Nanobody design against a DUF427 domain-containing protein from Alcanivoracaceae

A tryptophan on a β-strand is the most distinctive residue of the site on this target, a DUF427 domain-containing protein from Alcanivoracaceae. Histidines, tyrosines and leucines also line the site. All structures and binding outcomes here come from a computer model, and none is measured in an assay.

Target sequence: MKAIWRGQVIAQSNQTIVLGGHHYFPRATVDERFLVKTSLSGQHRLAGPLYYFDLHSPDGGTLANGAWHAPEAPGELAILADHIAFEASVQVTS

Starting nanobody (VHH): QVKLEESGGGLVQAGRSLRLSCAASEHTDGISLMGWFRQAPGKERESVAVIKHDGSKTSYADSVKGRFTISRDNAKKTLYLQMNSLKPEDTAVYYCAALYQDSWTFSSWGQGTQVTVSS

This is the structural model for those sequences.
């Protein structure tokens, strides 16, 4: 799987987790140059807090809250703790 | 699910202000986040401002920081976007959206209101 944003591959893995229609990429496979941590969090009923990143491209483009992770996900969802998912405008393709 | 209706858009001269409103109907229980998004012609929809449902935290796109303020009136079930010092680059359709705790992404959307900023 590849995550493509602004014509650039920002993550690539054959070990994504598919949940709720989203591909969760192992964080080690994500190009961290694109991620900017924010203070925003949402609450998911099963996964607990979702923490958001902005996406910043080296070409100057930005996408506020374009990615998230669930580092405190409990139980069956604990496998997501080291994974990142992307907002729908990021193309995910094989 | 929640019905969202935006209002307050229009044509405005650069440097002026507008205030957008988003009225939320029934089914607001279980909302985690609310936000304003915008889409200019030929561009991807982008997050402009997001607020936690309890009002405790906000987040802004870099392009609007210091100019736009998101707020919520819980009694009126209304979300606001105060847009000051408007620029032609702010021209877009603005959408209100909600994220429920049982969803991973924003899943309830308004129909949008046009904001056009002329020089």
């Amino acid at each position: 799987m590849k995550a493509i944003w602004r014509g650039q591959v920002i993550a690539q893995s054959n070990q994504t987790i598919v949940l709720g229609g989203h591909h969760y990429f192992p964080r080690a496979t994500v190009d961290e140059r694109f991620l900017v941590k924010t203070s925003l969090s949402g609450q998911h009923r099963l996964a607990g807090p979702l923490y958001y990143f902005d996406l910043h491209s080296p070409d100057g483009g930005t996408l506020a809250n374009g990615a998230w992770h669930a580092p405190e996900a409990p139980g069956e969802l604990a496998i997501l703790a080291d994974h990142i998912a992307f907002e729908a405008s990021v193309q995910v393709t094989s | 699910q929640v019905k969202l209706e935006e209002s307050g858009g229009g044509l405005v001269q650069a440097g002026r202000s507008l205030r957008l409103s988003c009225a939320a109907s029934e089914h607001t229980d279980g909302i985690s986040l609310m936000g304003w998004f915008r889409q200019a012609p030929g561009k991807e929809r982008e997050s402009v401002a997001v607020i936690k449902h309890d009002g405790s935290k906000t987040s802004y796109a870099d392009s609007v920081k210091g100019r736009f303020t998101i707020s919520r009136d819980n009694a009126k079930k209304t979300l606001y976007l105060q847009m000051n010092s408007l620029k032609p680059e702010d021209t877009a359709v603005y959408y209100c959206a909600a994220l429920y705790q049982d969803s991973w992404t924003f899943s309830s959307w308004g129909q949008g209101t046009q904001v056009t900023v002329s020089s």

Residues are numbered sequentially along each chain, without an antibody numbering scheme. Mutations are always in the binder, and each step is compared with the template, meaning the best design up to that point.

Step 1. Taken together, S32T+S59R+T105H appear to strongly disfavor binding in the prediction. In the template, Ser32 of CDR1 hydrogen-bonds to the backbone of target Gln43, Ser59 of CDR2 lies against target Leu40, and Thr105 of CDR3 rests on target Trp68. All three replacements are bulkier and might crowd these contacts, but the variant has no reliable placement and no single mutation can be blamed.

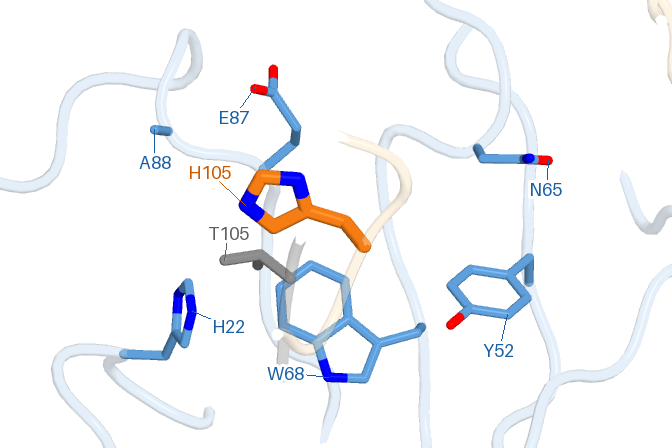
T105H near target His22, Trp68 and Glu87, with the old side chain in gray, the new one in orange and target residues in blue. These views use one predicted model apiece and draw its polar contacts as dashes; the text follows the consensus of the predictions, so the two can differ.

Step 2. In silico, S32G should lower affinity for the target sharply. Glycine has no hydroxyl to offer the backbone of target Gln43, and it makes CDR1 more flexible. Either effect could explain why the model no longer settles on a complex.

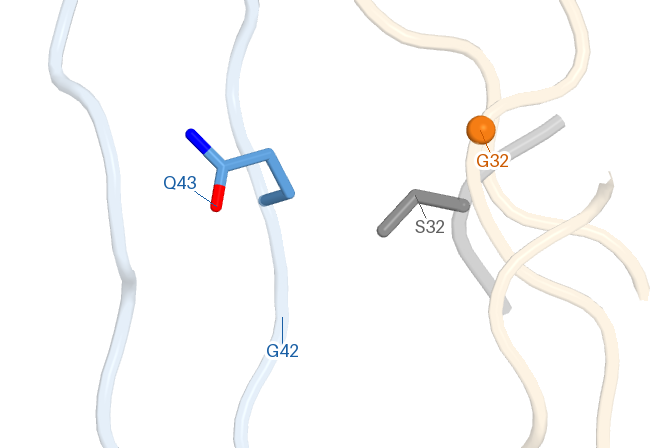
S32G beside target Gly42 and Gln43.

Step 3. Predicted binding to the target under T105V is severely impaired. Valine keeps the branched shape of threonine but trades its hydroxyl for a methyl group, which would ordinarily suit the ring of target Trp68. The variant nevertheless cannot be placed with confidence, and the template's contacts do not explain why.

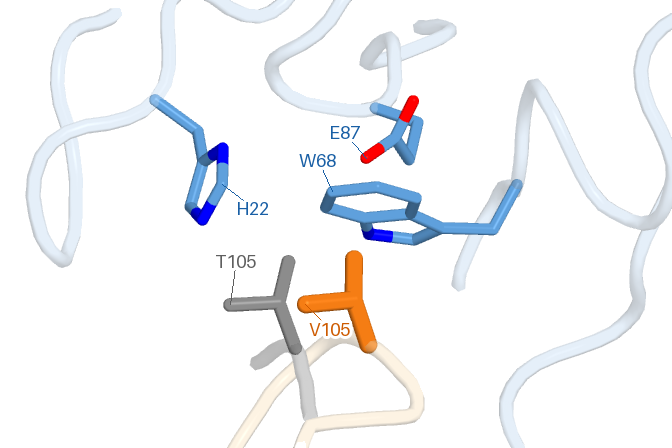
T105V with target His22, Trp68 and Glu87.

Step 4. As a set, S32T+L33P+S59A appear to weigh heavily against binding in the model. The template's Leu33, in CDR1, covers target Gly42 and Tyr52. Proline shortens that side chain and constrains the backbone, Thr32 adds a branch next door, and Ala59 removes a hydroxyl near target Leu40. No dependable pose emerges, and the three effects cannot be separated.

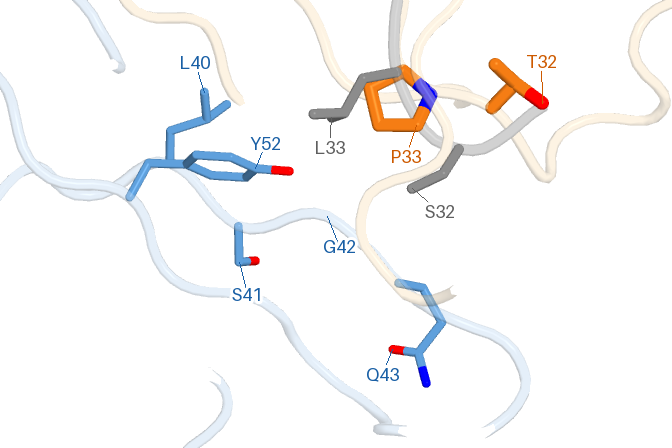
L33P and S32T, laid onto the template's pose, near target Gly42, Gln43 and Tyr52.

Step 5. In silico, S32K+Q101E+S103P should lower affinity by a wide margin. In the template's CDR3, Gln101 lies against target Gln43 and shares a backbone hydrogen bond with target Arg45, while Ser103 only grazes target His44. Proline could distort this loop, and a long lysine is a poor stand-in for the hydrogen-bonding Ser32. The docking is too uncertain to show which matters.

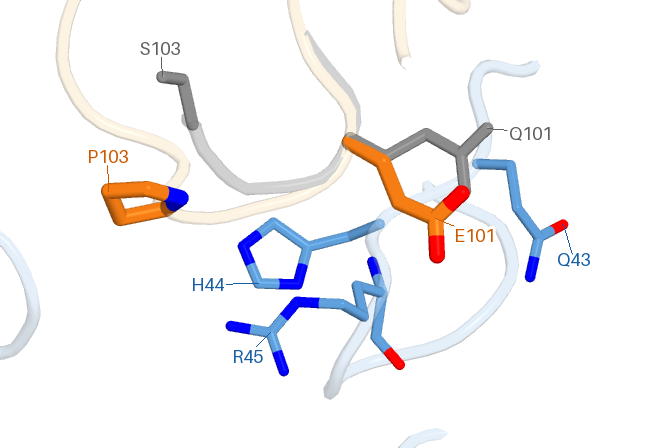
Q101E and S103P, laid onto the template's pose, beside target Gln43, His44 and Arg45.

Step 6. Predicted binding under S59R is greatly impaired. Arginine might be expected to pair with the nearby target Asp54, yet no credible complex forms. Its long, charged side chain may not fit where serine meets target Leu40. This mutation alone is enough to produce a loss like that of step 1.

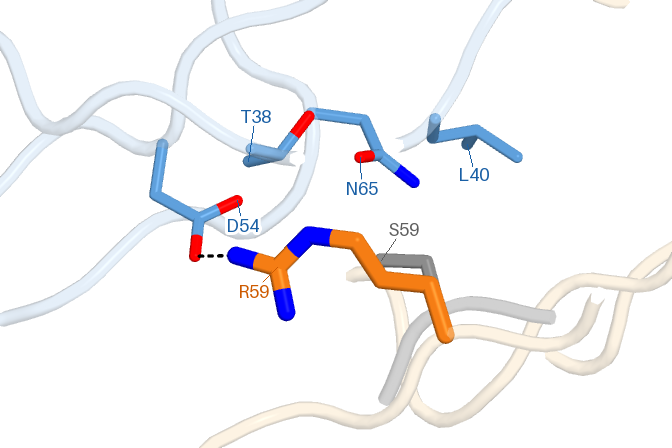
S59R among target Thr38, Leu40, Asp54 and Asn65.

Step 7. Taken together, S59N+L99Q+Q101E appear to favor binding in the prediction. Asn59 keeps the contact with target Leu40, reaches target Thr38, and hydrogen-bonds to target Asp54 and Asn65, as suits a short amide that can both donate and accept. In CDR3, Leu99 only brushes target Tyr52, and Gln99 is similarly loose against target Gly42, Gln43 and Tyr52. Glu101 keeps the earlier contacts and now also lies against target Arg45, whose charge complements its own. The gain belongs to the set, and all three mutations enter the template.

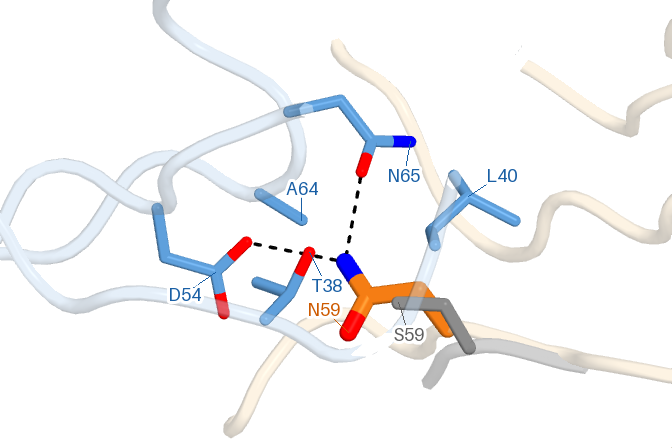
S59N among target Thr38, Leu40, Asp54 and Asn65.

Step 8. In silico, L33H+Y100E+E101D should lower affinity steeply. Histidine puts a polar ring where leucine covers target Gly42 and Tyr52. Glu100 replaces a CDR3 tyrosine that only skims target Gln43, and Asp101 shortens the side chain lying along target Gln43 and Arg45. The model finds no convincing arrangement, and the cause could be any of the three.

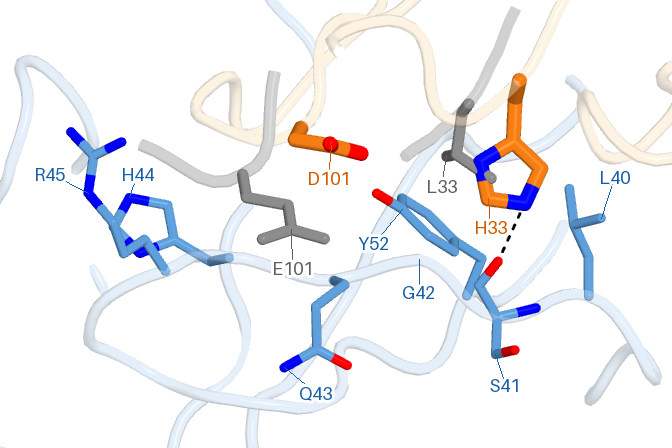
L33H and E101D near target Gly42, Gln43, Arg45 and Tyr52.

Step 9. Predicted binding under W104I is severely impaired. Trp104 of CDR3 sits in a pocket formed by target Leu19, His22, Tyr24, His44, Ala47, Leu50 and Leu80. Isoleucine is hydrophobic too, but it probably cannot span these aromatic and aliphatic walls as the broad indole ring does. The variant has no well-defined pose.

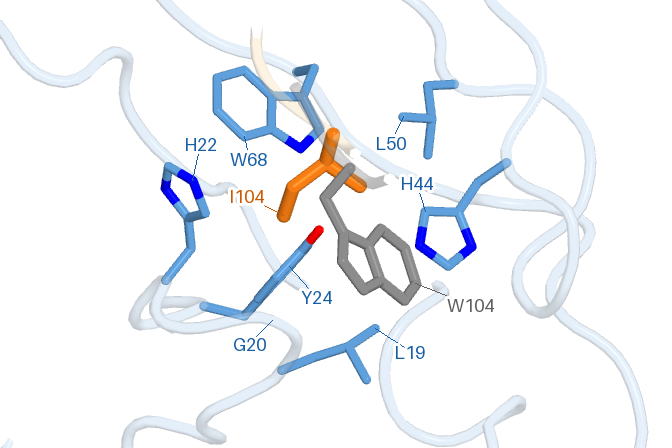
W104I among target Leu19, His22, Tyr24, His44 and Leu50.

Step 10. Taken on its own, L33Q appears to strongly disfavor binding in the model, which cannot position the variant reliably. Glutamine is close to leucine in size but ends in a polar amide. The patch formed by target Gly42 and the Tyr52 ring probably offers too little to repay stripping water from that group.

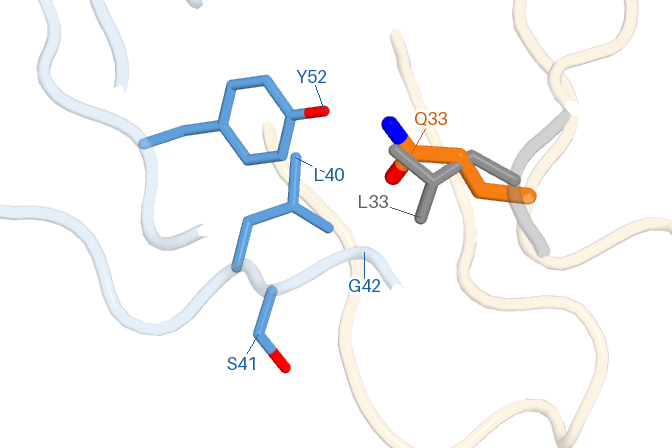
L33Q, laid onto the template's pose, near target Leu40, Gly42 and Tyr52.

Step 11. In silico, T105L should lower affinity for the target. Leucine touches target His22 and Trp68, just as Thr105 does in this template. The binder's Trp104 gains contact with target Trp68, while its framework Glu44 loses contact with target Ser89. The longer side chain may shift how the nanobody sits, so extra hydrophobic bulk brings no net benefit.

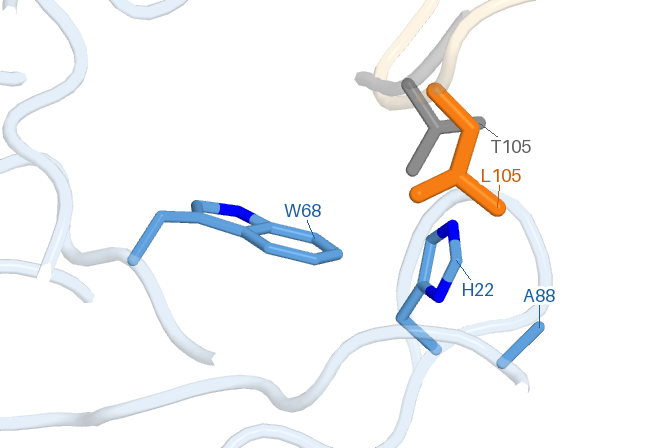
T105L beside target His22, Trp68 and Ala88.

Step 12. Predicted binding under S32G+L33G+T58S is greatly impaired, and the complex is left unresolved. The two glycines strip CDR1 of the side chains that meet target Gly42, Gln43 and Tyr52. Thr58 in CDR2 makes only glancing contact with target Ser39 and Leu40. CDR1 is the likelier cause, given step 2, though the mutations are not separated here.

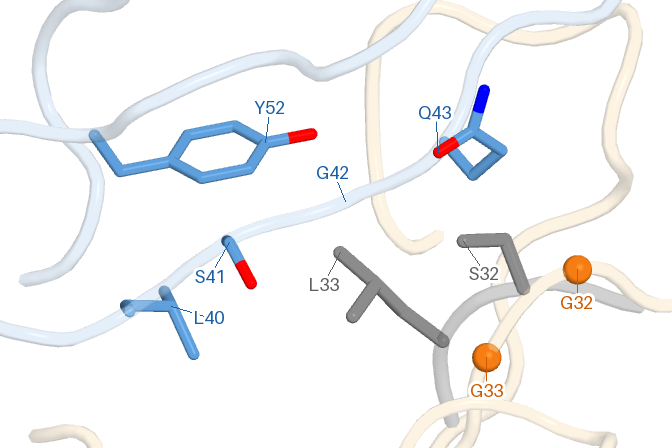
L33G and S32G near target Gly42, Gln43 and Tyr52.

Step 13. Taken on its own, T105V on the current template appears to favor binding in the prediction. Valine stays on target Trp68 and gives up the contact with target His22. Elsewhere, the binder's Gln99 gains a hydrogen bond to target Tyr52, and its Ser32 no longer lies closely against target Gln43 but keeps its hydrogen bond. A compact nonpolar group plausibly suits the tryptophan ring, but the same mutation fares very poorly in step 3, so the benefit seems to depend on the mutations of step 7. Val105 is carried forward.

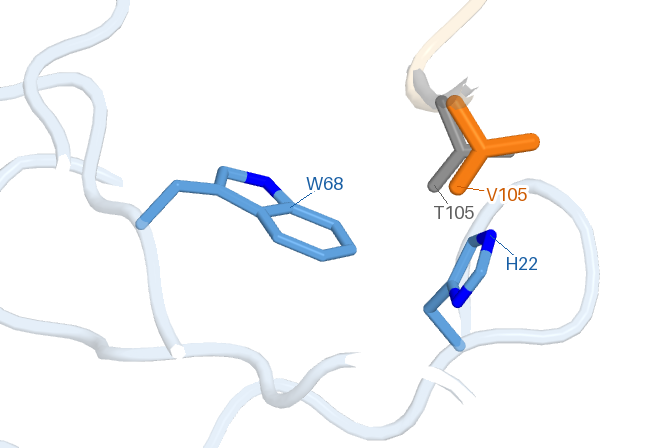
T105V beside target His22 and Trp68.

Step 14. In silico, N59S should lower affinity sharply. Restoring serine removes the amide that hydrogen-bonds to target Asp54 and Asn65, and no trustworthy pose remains. Serine is probably too short to bridge the two. This isolates Asn59 as important in the present template and echoes step 3, where Ser59 and Val105 also occur together.

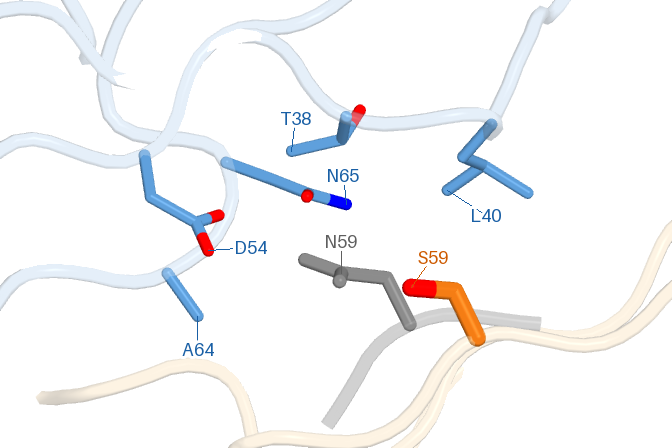
N59S among target Thr38, Leu40, Asp54 and Asn65.

Step 15. Predicted binding under L33M is impaired. Methionine keeps the contacts with target Gly42 and Tyr52 and extends to target Leu40, but framework Glu44 of the binder loses touch with target Ser89. The pose survives, unlike with glutamine, which fits a preference for nonpolar side chains here. Leucine's shorter, branched shape may simply sit better.

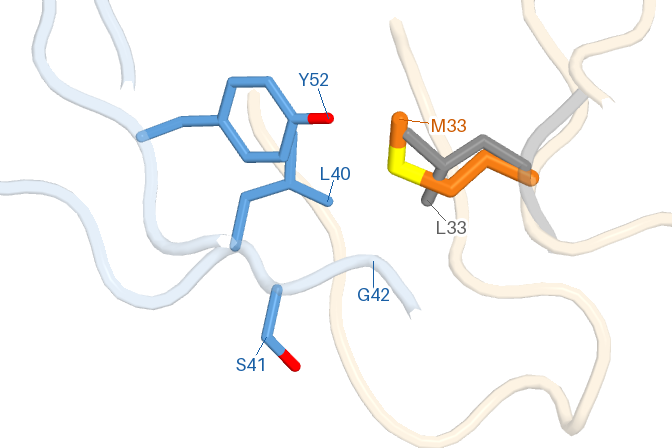
L33M against target Leu40, Gly42 and Tyr52.

Step 16. Taken on its own, D102R appears to favor binding in the model. Asp102 of CDR3 forms a salt bridge with target Arg45, whereas arginine only grazes target His44 and Arg45. Losing an ion pair and bringing like charges near each other would normally be a cost, so the contacts do not explain the gain. Arg102 joins the template.

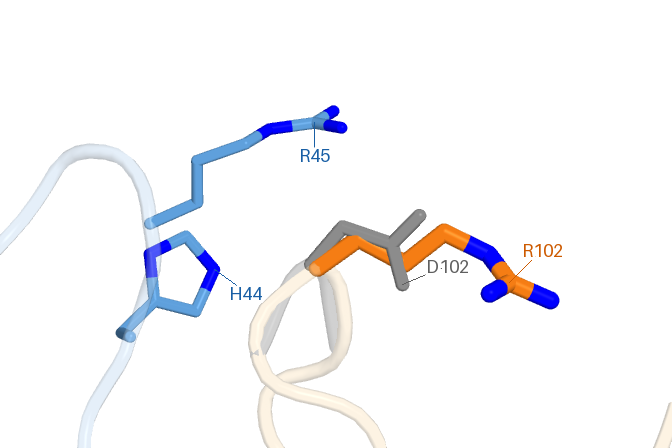
D102R near target His44 and Arg45.

Step 17. In silico, L33Y+K57L+S103W should lower affinity by a wide margin. Tyrosine puts a large ring over target Gly42 and Tyr52, leucine replaces the CDR2 lysine lying against target Leu40, and tryptophan adds bulk where Ser103 just reaches target His44. Crowding is plausible, but without a reliable complex it cannot be traced to one mutation.

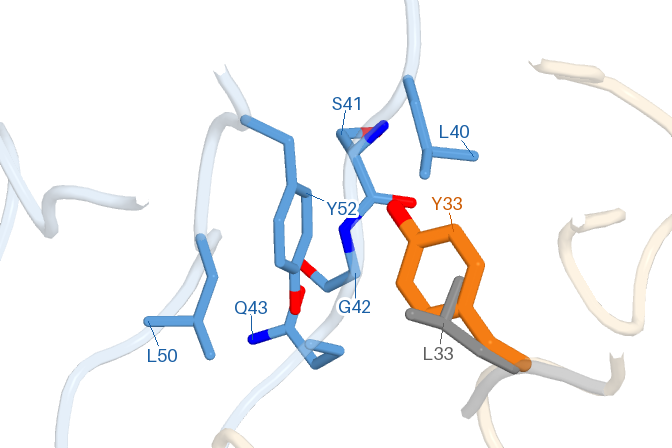
L33Y, laid onto the template's pose, near target Leu40, Gly42 and Tyr52.

Step 18. Predicted binding under W104L is severely impaired, and the model cannot dock the variant with confidence. Leucine gives up the ring that spans target Leu19, His22, Tyr24, His44, Ala47 and Leu50. As with isoleucine, hydrophobicity alone seems insufficient, and the pocket probably needs a large, flat side chain.

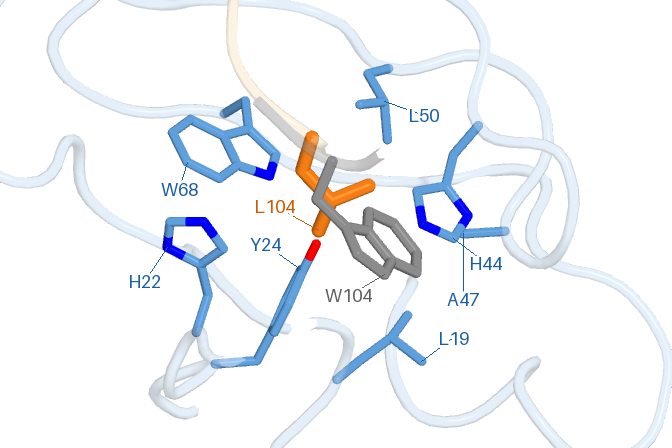
W104L among target Leu19, His22, Tyr24, His44, Ala47 and Leu50.

The best design overall is that of step 16, carrying S59N+L99Q+Q101E+D102R+T105V. It is predicted to bind far better than the starting nanobody, with a confidently modelled interface.

Final sequence: QVKLEESGGGLVQAGRSLRLSCAASEHTDGISLMGWFRQAPGKERESVAVIKHDGSKTNYADSVKGRFTISRDNAKKTLYLQMNSLKPEDTAVYYCAAQYERSWVFSSWGQGTQVTVSS

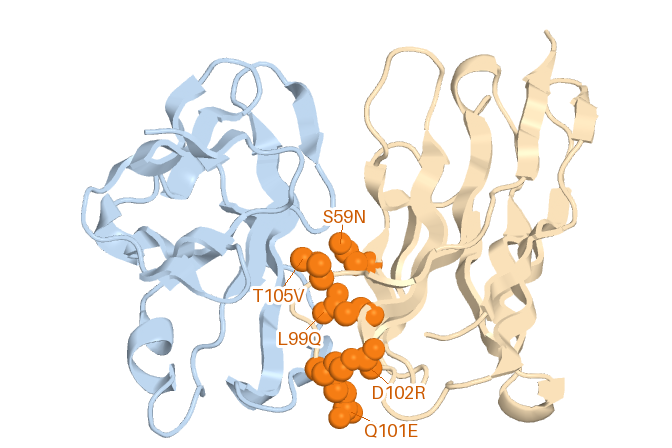
The whole final complex, with the target in pale blue, the binder in pale orange and the side chains that differ from the start as orange spheres.

The predictions favor a binder that fills the pocket around target His22, Tyr24 and Leu50 with Trp104 and rests a small side chain on target Trp68. Val105 serves best there, though only with the step 7 mutations in place. In CDR1 they favor Ser32, for its hydrogen bond to the backbone of target Gln43, and nonpolar Leu33 over target Gly42 and Tyr52. In CDR2 they favor the short amide of Asn59 between target Asp54 and Asn65.

The binder's Gln99 and Glu101 add hydrogen bonds to target Tyr52 and the backbone of target Arg45, although neither mutation is tested alone. Arginine is preferred to aspartate at binder position 102, so the salt bridge there appears dispensable.

The predictions argue against smaller aliphatic residues at binder position 104, leucine at 105, glycine at 32, glutamine or methionine at 33, and arginine at 59, as well as serine at 59 alongside Val105.